# A minibinder for a MinD-like ATPase

The target is a Pseudonocardia MinD-like ATPase involved in chromosome partitioning or flagellar assembly.

Target sequence: MLITFVSIKGSPGVTTLTLAAAATWPRPAIALDLDPQGGDLLAGLTGGAVPAEHTIVDVLLEARLTGPEAALRQHVCRPVEHGPHLLAGFGTAGQSNAVPWQSFAATVTEIVDADVLVDLGRFVISHPANAMLRCSDLVAVVTGTSLRALRATARTLPALQSETDGAPTGLVIVDPGRPYSATDVSRACGIPVLGEIPFDRRAAIVWTEAAPPAPRHIRSPLTQAARAFATRVLSGPQTWARTASS

Starting binder sequence: GERFIVFIFRIDKDKDKEYVYRRLRENFPDFDVDFDDGVVTLYDDEDLDLSFDDRYAIFRKLKELFGGLR

Predicted starting complex, target first:
């Protein structure tokens, strides 16, 4: 299953959610850092001292020789014991611009040995990386609950959905009730809520600032919310099927 | 008490429930098993920190038993 996390406004915690979800996912899972503007997924997890020896580029090149599953197994790493298996993002802006995104997205969909959780960063209209949105089984739009976040998300969501080729799309609401509820945001955007992520700085800095996890980190509000998201996505009454006929 | 989700796997919702439960109990005797509306869920009474390889072993076994649609 390919799940892509994307934001529209601000920095609502896409990286935090991607890492927390992948680390607690109740199936084999990998996190991919595909933010075209340079992701900090590995840096936030490890404190900035990280060799990017295993990247998506390496998987793409090797997949032509061994198939995508074998290439994935050879390049997926778990940099810290409490974190997920992941592939590092782009080392330079040139790498992201040079990617044949349609071909790359198709290759990622051929991975059947694990669910793939993608951090795509901030949505940019007509960006070639939006091929990941078209190929996703589910698109998770991550948003805060301020007036600015709600208005930006509601305005931009039709453009985002036009680039998903009918992929199921839902909201992940960060810090609900500040001031808008998850219901308020869902009503304004016209799509369902996949999860609500409470404010939990102590748990979040494990993913963004390489803080060591507390003994109770697994029980933190952030971790429990990430598990609830996974359960809702994987156990939903319908599979997150495309709404458009192909 | 409390039980923790170990694994979630989706199969054809119209599969025979008695067959699914029998296969699950035979192959996963250490877990509580559930099958509802196409969703197989494995539970434990401890919050297990399973490795990728542990989760992959469970996944492969479920694919072998039920065809591994998701």
């Amino acid at each position: 299953m390919l799940i892509t996390f994307v934001s529209i406004k601000g920095s609502p915690g896409v990286t935090t959610l991607t890492l927390a979800a992948a680390a607690t996912w109740p199936r084999p899972a990998i996190a991919l850092d595909l933010d075209p503007q340079g992701g900090d997924l590995l840096a936030g997890l490890t404190g900035g001292a990280v060799p990017a020896e295993h990247t998506i580029v390496d998987v793409l090149l090797e997949a032509r020789l061994t198939g995508p599953e074998a290439a994935l197994r050879q390049h997926v790493c778990r940099p810290v014991e409490h974190g997920p298996h992941l592939l590092a993002g782009f080392g330079t802006a040139g790498q992201s611009n040079a990617v044949p995104w349609q071909s790359f997205a198709a290759t990622v969909t051929e991975i059947v040995d694990a669910d793939v959780l993608v951090d795509l960063g901030r949505f940019v209209i007509s960006h070639p990386a939006n091929a990941m949105l078209r190929c996703s089984d589910l698109v998770a739009v991550v948003t805060g609950t301020s007036l600015r976040a709600l208005r930006a998300t509601a305005r931009t969501l039709p453009a985002l959905q036009s680039e998903t080729d009918g992929a199921p799309t839902g909201l992940v609401i960060v810090d609900p009730g500040r001031p808008y509820s998850a219901t308020d945001v869902s009503r304004a955007c016209g799509i369902p809520v996949l999860g609500e992520i409470p404010f939990d700085r102590r748990a979040a800095i494990v993913w963004t600032e390489a803080a060591p996890p507390a003994p109770r980190h697994i029980r933190s509000p952030l971790t429990q919310a990430a598990r609830a998201f996974a359960t809702r996505v994987l156990s939903g009454p319908q599979t997150w099927a495309r709404t458009a006929s192909s | 008490g409390e039980r923790f989700i170990v694994f979630i796997f989706r199969i054809d919702k119209d599969k025979d429930k008695e067959y699914v439960y029998r296969r699950l109990r035979e192959n996963f005797p250490d877990f509580d098993v559930d099958f509802d509306d196409g969703v197989v869920t494995l539970y434990d009474d401890e919050d297990l920190d399973l490795s990728f390889d542990d989760r992959y072993a469970i996944f492969r076994k479920l694919k072998e038993l039920f065809g591994g649609l998701r």

Every structure and binding effect described here is computed, not measured.

## The binder's second helix and first strand

Step 1 changes Glu2 to Arg and Tyr56 to Phe in the parent, the best binder so far. Glu2 grazes target Arg219, while Tyr56, on the second helix, lies against target Pro28, Arg73 and Asp113 and hydrogen-bonds to the aspartate. The pair is predicted to be harmless, and the parent stays. Phe56 still meets target Pro28 and Asp113, suggesting that the hydroxyl is dispensable.

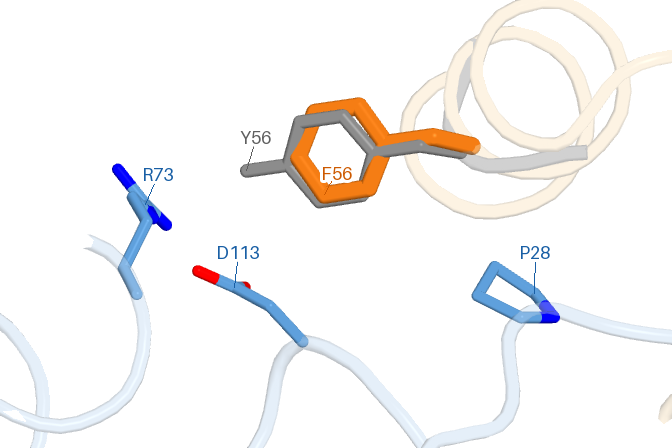
Tyr56 to Phe, with the old side chain gray, the new one orange, and target Pro28, Arg73 and Asp113 blue. Each close-up shows one of several predicted models, with close polar atoms joined by dashes; some don't hold up in repeat predictions, and the text doesn't count them.

Step 2 combines Ile8 to Gln, Asp47 to Met, Tyr56 to Lys and Lys63 to Met. On the first strand, Ile8 pairs its backbone with target Pro26 and nestles among target Pro26, Thr231 and Leu234. Asp47 forms a salt bridge with target Arg227, and Lys63 brushes target Val112 and Asp113. Predicted affinity is far lower, with no reliable binding pose. Polar replacements at 8 and 56 may suit these largely nonpolar contacts poorly.

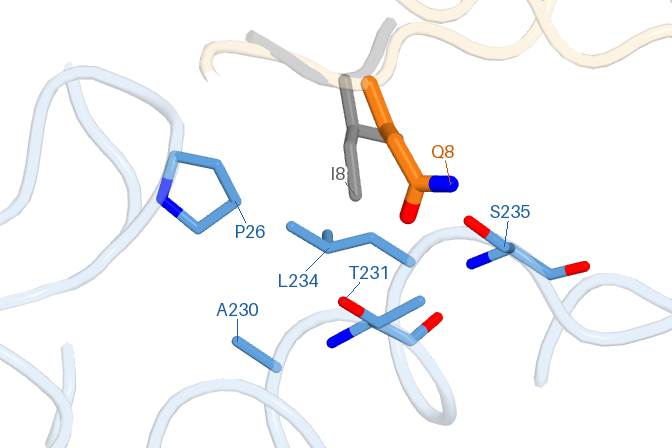
Ile8 to Gln near target Pro26, Thr231 and Leu234.

Step 3 changes Glu2 to Leu, Ile8 to Thr and Phe9 to Val. Only Ile8 is closely engaged, as Phe9 just skims target Arg27. The variant ranks far lower and cannot be confidently placed. Threonine keeps isoleucine's branching but offers less hydrocarbon, which may contribute.

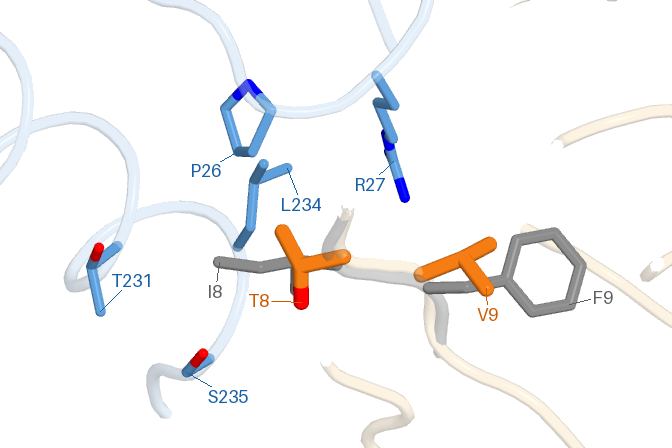
Ile8 to Thr and Phe9 to Val near target Pro26, Arg27 and Leu234.

Step 4 changes Phe4 to Trp, Phe7 to Met, Ile8 to Gln and Arg10 to Ser. Phe4 lightly touches target Arg219 and Arg227, Phe7 rests on target Arg27 and Pro28, and Arg10 hydrogen-bonds to the backbone of target Gly236. The calculation strongly disfavors the set and finds no dependable pose. The strand may lose packing and hydrogen bonding together.

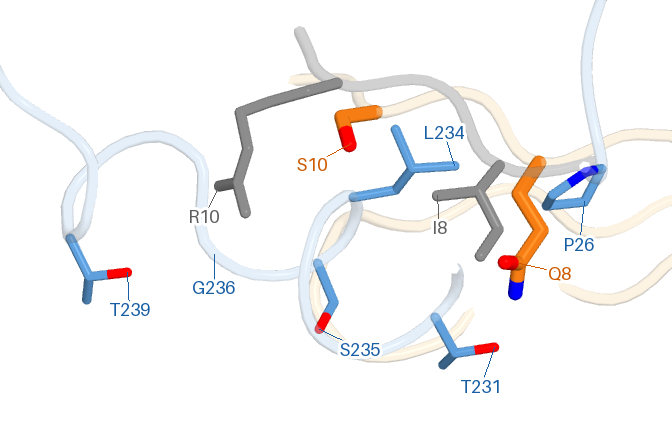
Ile8 to Gln and Arg10 to Ser near target Pro26, Leu234 and Gly236.

## Around the target loop from Trp25 to Pro28

Step 5 changes Phe7 to Met, Asp47 to Pro and Arg55 to Lys. Like Phe7, the helical Arg55 leans on target Arg27 and Pro28, and it also hydrogen-bonds to the backbone of target Trp25. Predicted affinity is higher, and this becomes the parent. Lys55 keeps arginine's contacts, Met7 retains target Arg27, and Pro47 gives up the salt bridge. Elsewhere on the helix, Phe52 gains target Ala29, Phe59 gains target Arg27, and Arg60 pairs with target Asp113. The helix may sit more snugly, though no single substitution can be credited.

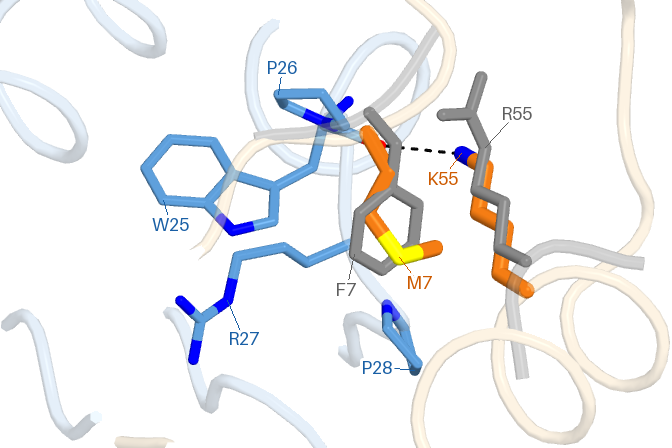
Arg55 to Lys and Phe7 to Met beside target Trp25 through Pro28.

Step 6 changes Met7 to Val, Ile8 to Val, Lys55 to Ala and Tyr56 to Leu, all at positions touching this target loop. The predicted effect is strongly negative, and the pose is uncertain. Every side chain shrinks, so hydrophobicity without sufficient reach is probably not enough.

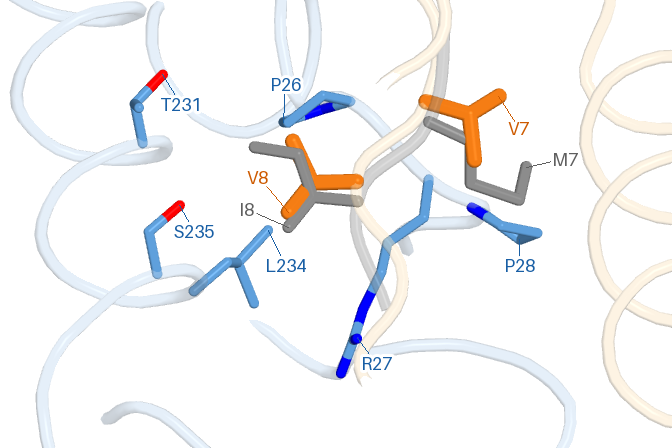
Ile8 to Val and Met7 to Val near target Pro26, Arg27 and Leu234.

Step 7 changes Ile8 to Tyr, Val39 to Ser and Phe59 to Asn. Val39, on the third strand, touches target Ser235, while Phe59 covers target Arg27, Pro28 and Asp113. The design ranks far lower. Tyr8 keeps the backbone pairing but trades target Thr231 for target Arg27, and Arg10 loses its bond to target Gly236. Ser39 disengages, and Asn59 retains only target Pro28. Lost nonpolar packing is a plausible cause.

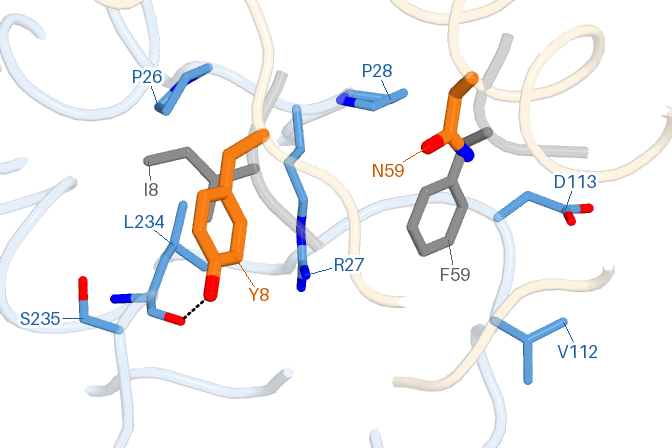
Ile8 to Tyr and Phe59 to Asn near target Pro26, Pro28, Asp113 and Leu234.

## The target's C-terminal loop and the helix contacts

Step 8 changes Met7 to Val, Arg10 to Leu, Asp49 to Tyr and Tyr56 to Lys. In the parent, Arg10 bonds to the backbone of target Ser235 and Gly236, and Asp49 pairs with target Arg78. The combination is predicted to be very harmful, leaving no trustworthy pose. Leucine's side chain cannot donate hydrogen bonds and position 56 loses its ring, either of which could matter.

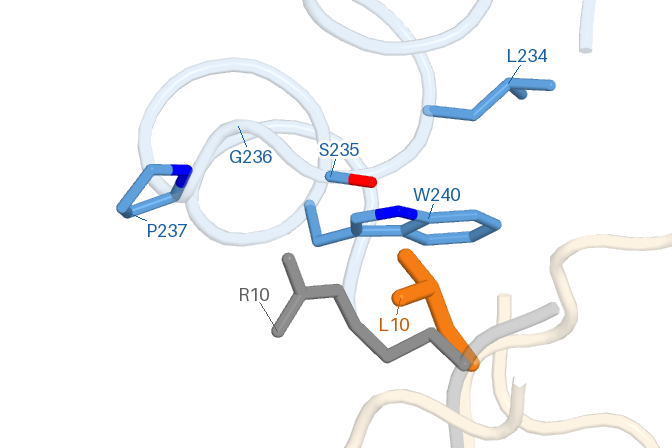
Arg10 to Leu near target Leu234, Ser235 and Gly236.

Step 9 changes Arg10 to Lys and Arg70 to Glu. The terminal Arg70 makes a backbone hydrogen bond to target Arg27. Predicted affinity is essentially unchanged, so the parent stays. Lys10 touches target Ser235 and still bonds to target Gly236, while Glu70 merely grazes target Val112. Another long, positive hydrogen-bond donor apparently serves at position 10.

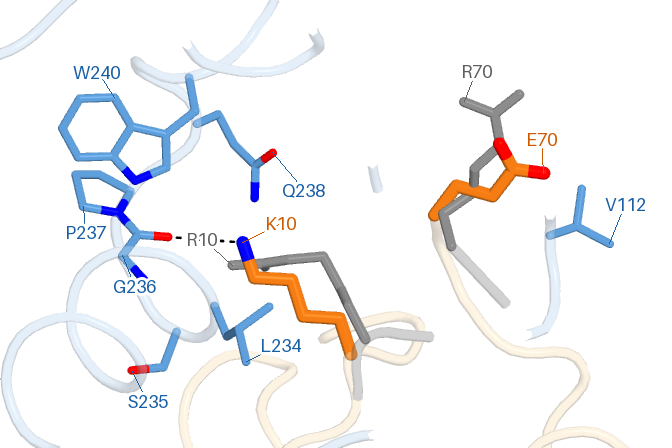
Arg10 to Lys and Arg70 to Glu with target Val112, Ser235 and Gly236.

Step 10 changes Val6 to Trp, Lys55 to Glu and Tyr56 to Asn. Val6 scarcely reaches target Pro26, whereas both helix residues press on target Pro28. The variant is heavily disfavored by the calculation, and its placement is unresolved. Glutamate cannot replace lysine as a donor to the backbone of target Trp25, though the lost ring at 56 or added bulk at 6 may also be responsible.

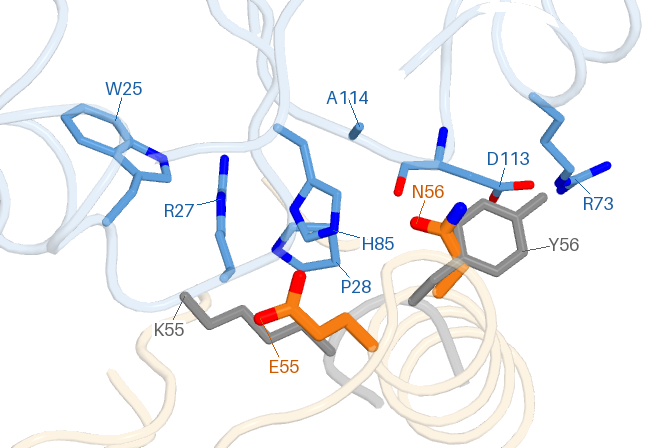
Tyr56 to Asn and Lys55 to Glu near target Trp25, Pro28 and Asp113.

## The periphery and the charged contacts

Step 11 changes Tyr21 to Glu in the first helix, Asp37 to Asn and Leu69 to Val in loops, and Val40 to Ile in the third strand. None of the old residues steadily touches the target. The design ranks higher and becomes the parent. The new residues make no lasting contact either, and the hydrogen bonds from Tyr56 to target Asp113 and from Arg70 to target Arg27 disappear. The contacts do not explain this gain.

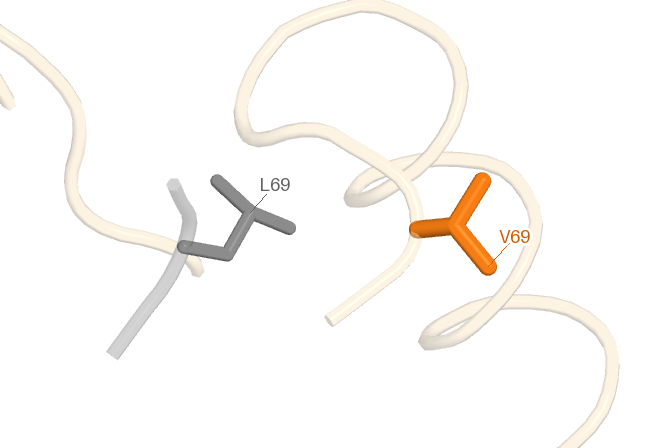
Leu69 to Val, with no target residue near enough to draw.

Step 12 changes Glu2 to Arg, Phe59 to Trp and Arg60 to Phe. Glu2 now forms a salt bridge with target Arg219, and Arg60 forms one with target Asp113, which Phe59 also touches. Predicted affinity is lower. Both bridges vanish, Trp59 misses target Arg27, and Lys63 loses a bond to the backbone of target Val112. Since Arg2 is tolerated in step 1, albeit in another parent, the helix substitutions are the likelier cause.

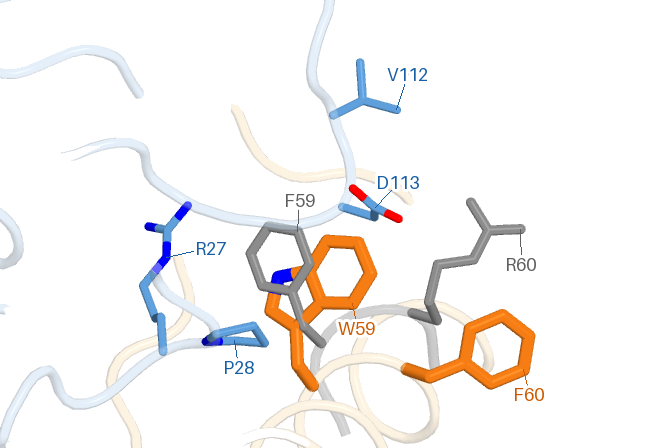
Phe59 to Trp and Arg60 to Phe near target Arg27, Pro28 and Asp113.

Step 13 changes Ile8 to Glu, Arg10 to Leu and Asp49 to Leu. Ile8 holds its usual patch, Arg10 bonds to the backbone of target Leu234 and Gly236, and Asp49 now only brushes target Arg78. The predicted effect is large and negative. Glu8 keeps its backbone pairing but loses target Thr231 and Leu234, Leu10 makes neither bond, and Val39 leaves target Ser235. Backbone pairing seems insufficient without suitable side chains.

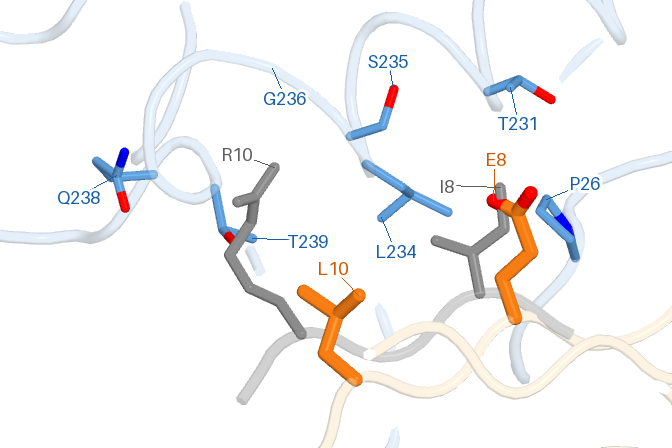
Ile8 to Glu and Arg10 to Leu near target Pro26, Thr231, Leu234 and Gly236.

Step 14 changes Glu2 to Arg, Arg10 to Glu, Lys55 to Ala and Arg60 to Leu. Glu2 and Arg60 supply salt bridges, while Arg10 and Lys55 bond to the target backbone. This variant ranks far lower, with no convincing pose. Removing so many polar partners together probably accounts for the drop.

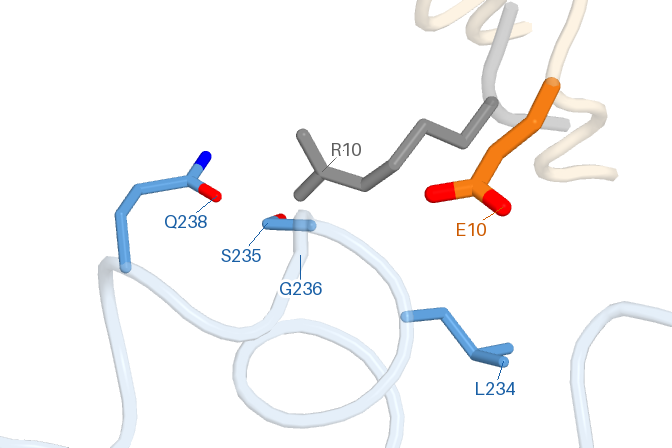
Arg10 to Glu near target Leu234, Gly236 and Gln238.

## The strand and helix beside target Arg27

Step 15 changes Ile5 to Pro and Asp44 to Ala. Ile5 rests on target Thr231, and Asp44, on the third strand, has no stable target partner. The pair is predicted to be helpful and is carried forward. Pro5 only skims the target, but Phe4 now lies against target Arg227 and Ile8 adds a backbone hydrogen bond to target Arg27. Proline's restricted backbone may settle the strand, although Ala44 could contribute too.

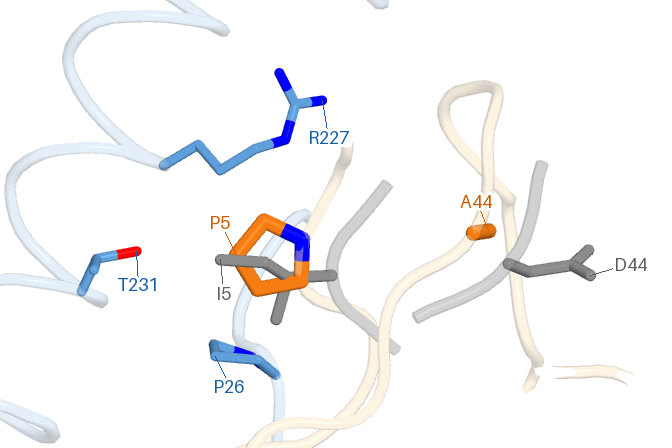
Ile5 to Pro and Asp44 to Ala with target Pro26, Arg227 and Thr231.

Step 16 changes Leu48 to Met, Lys55 to Arg, Phe59 to Arg and Arg70 to Glu. Leu48 has no regular target contact, Lys55 and Phe59 lie against target Arg27 and Pro28, and Arg70 now pairs with target Asp137. Predicted affinity is much lower. Arg55 preserves lysine's contacts and Glu70 pairs with target Arg27 while approaching the like-charged target Asp115. Arg59 puts positive charge beside target Arg27, and Lys63 loses its bonds to target Val112 and Asp113. Because Arg55 and Glu70 are tolerated earlier, Arg59 is the leading suspect.

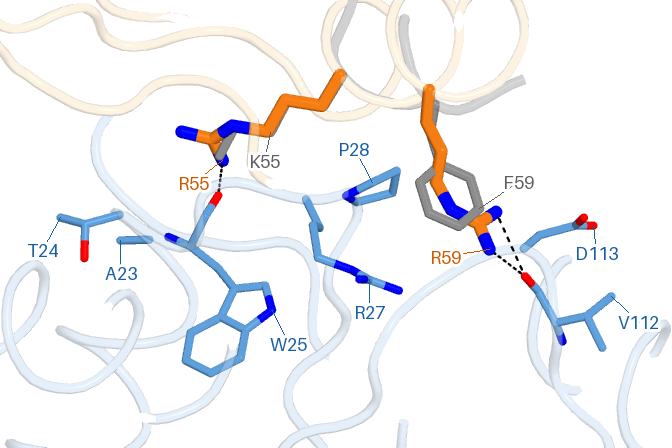
Lys55 to Arg and Phe59 to Arg near target Trp25, Arg27, Pro28 and Asp113.

## The whole interface

The best design comes from step 15 and carries the substitutions of steps 5, 11 and 15. It ranks far higher than the start, with a confidently predicted interface.

Final binder sequence: GERFPVMIFRIDKDKDKEYVERRLRENFPDFDVDFDNGVITLYADEPLDLSFDDKYAIFRKLKELFGGVR

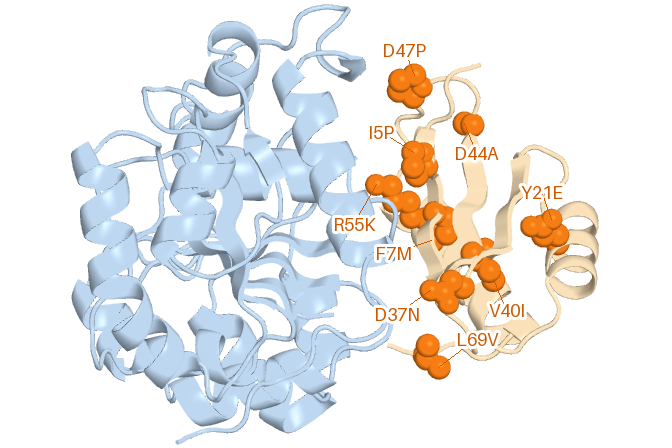
The final complex, with the target pale blue, the binder pale orange, and side chains that differ from the start as orange spheres.

The predictions favor a binder that holds the target loop from Trp25 to Pro28 with both a strand and a helix. Since every step combines substitutions, individual preferences remain inferences. On the strand, they favor isoleucine at 8, against target Pro26, Thr231 and Leu234, and arginine or lysine at 10 to bond with the target backbone. On the helix, they favor lysine or arginine at 55, tyrosine or phenylalanine at 56, and phenylalanine at 59. These surround target Pro28 together with the binder's unvaried Phe52, while its Arg60 and Lys63 meet target Asp113.

The calculation disfavors combinations that replace binder Ile8, remove the positive donors at 10 or 55, or strip the rings from 56 or 59. Positive charge at 59, beside target Arg27, also looks best avoided.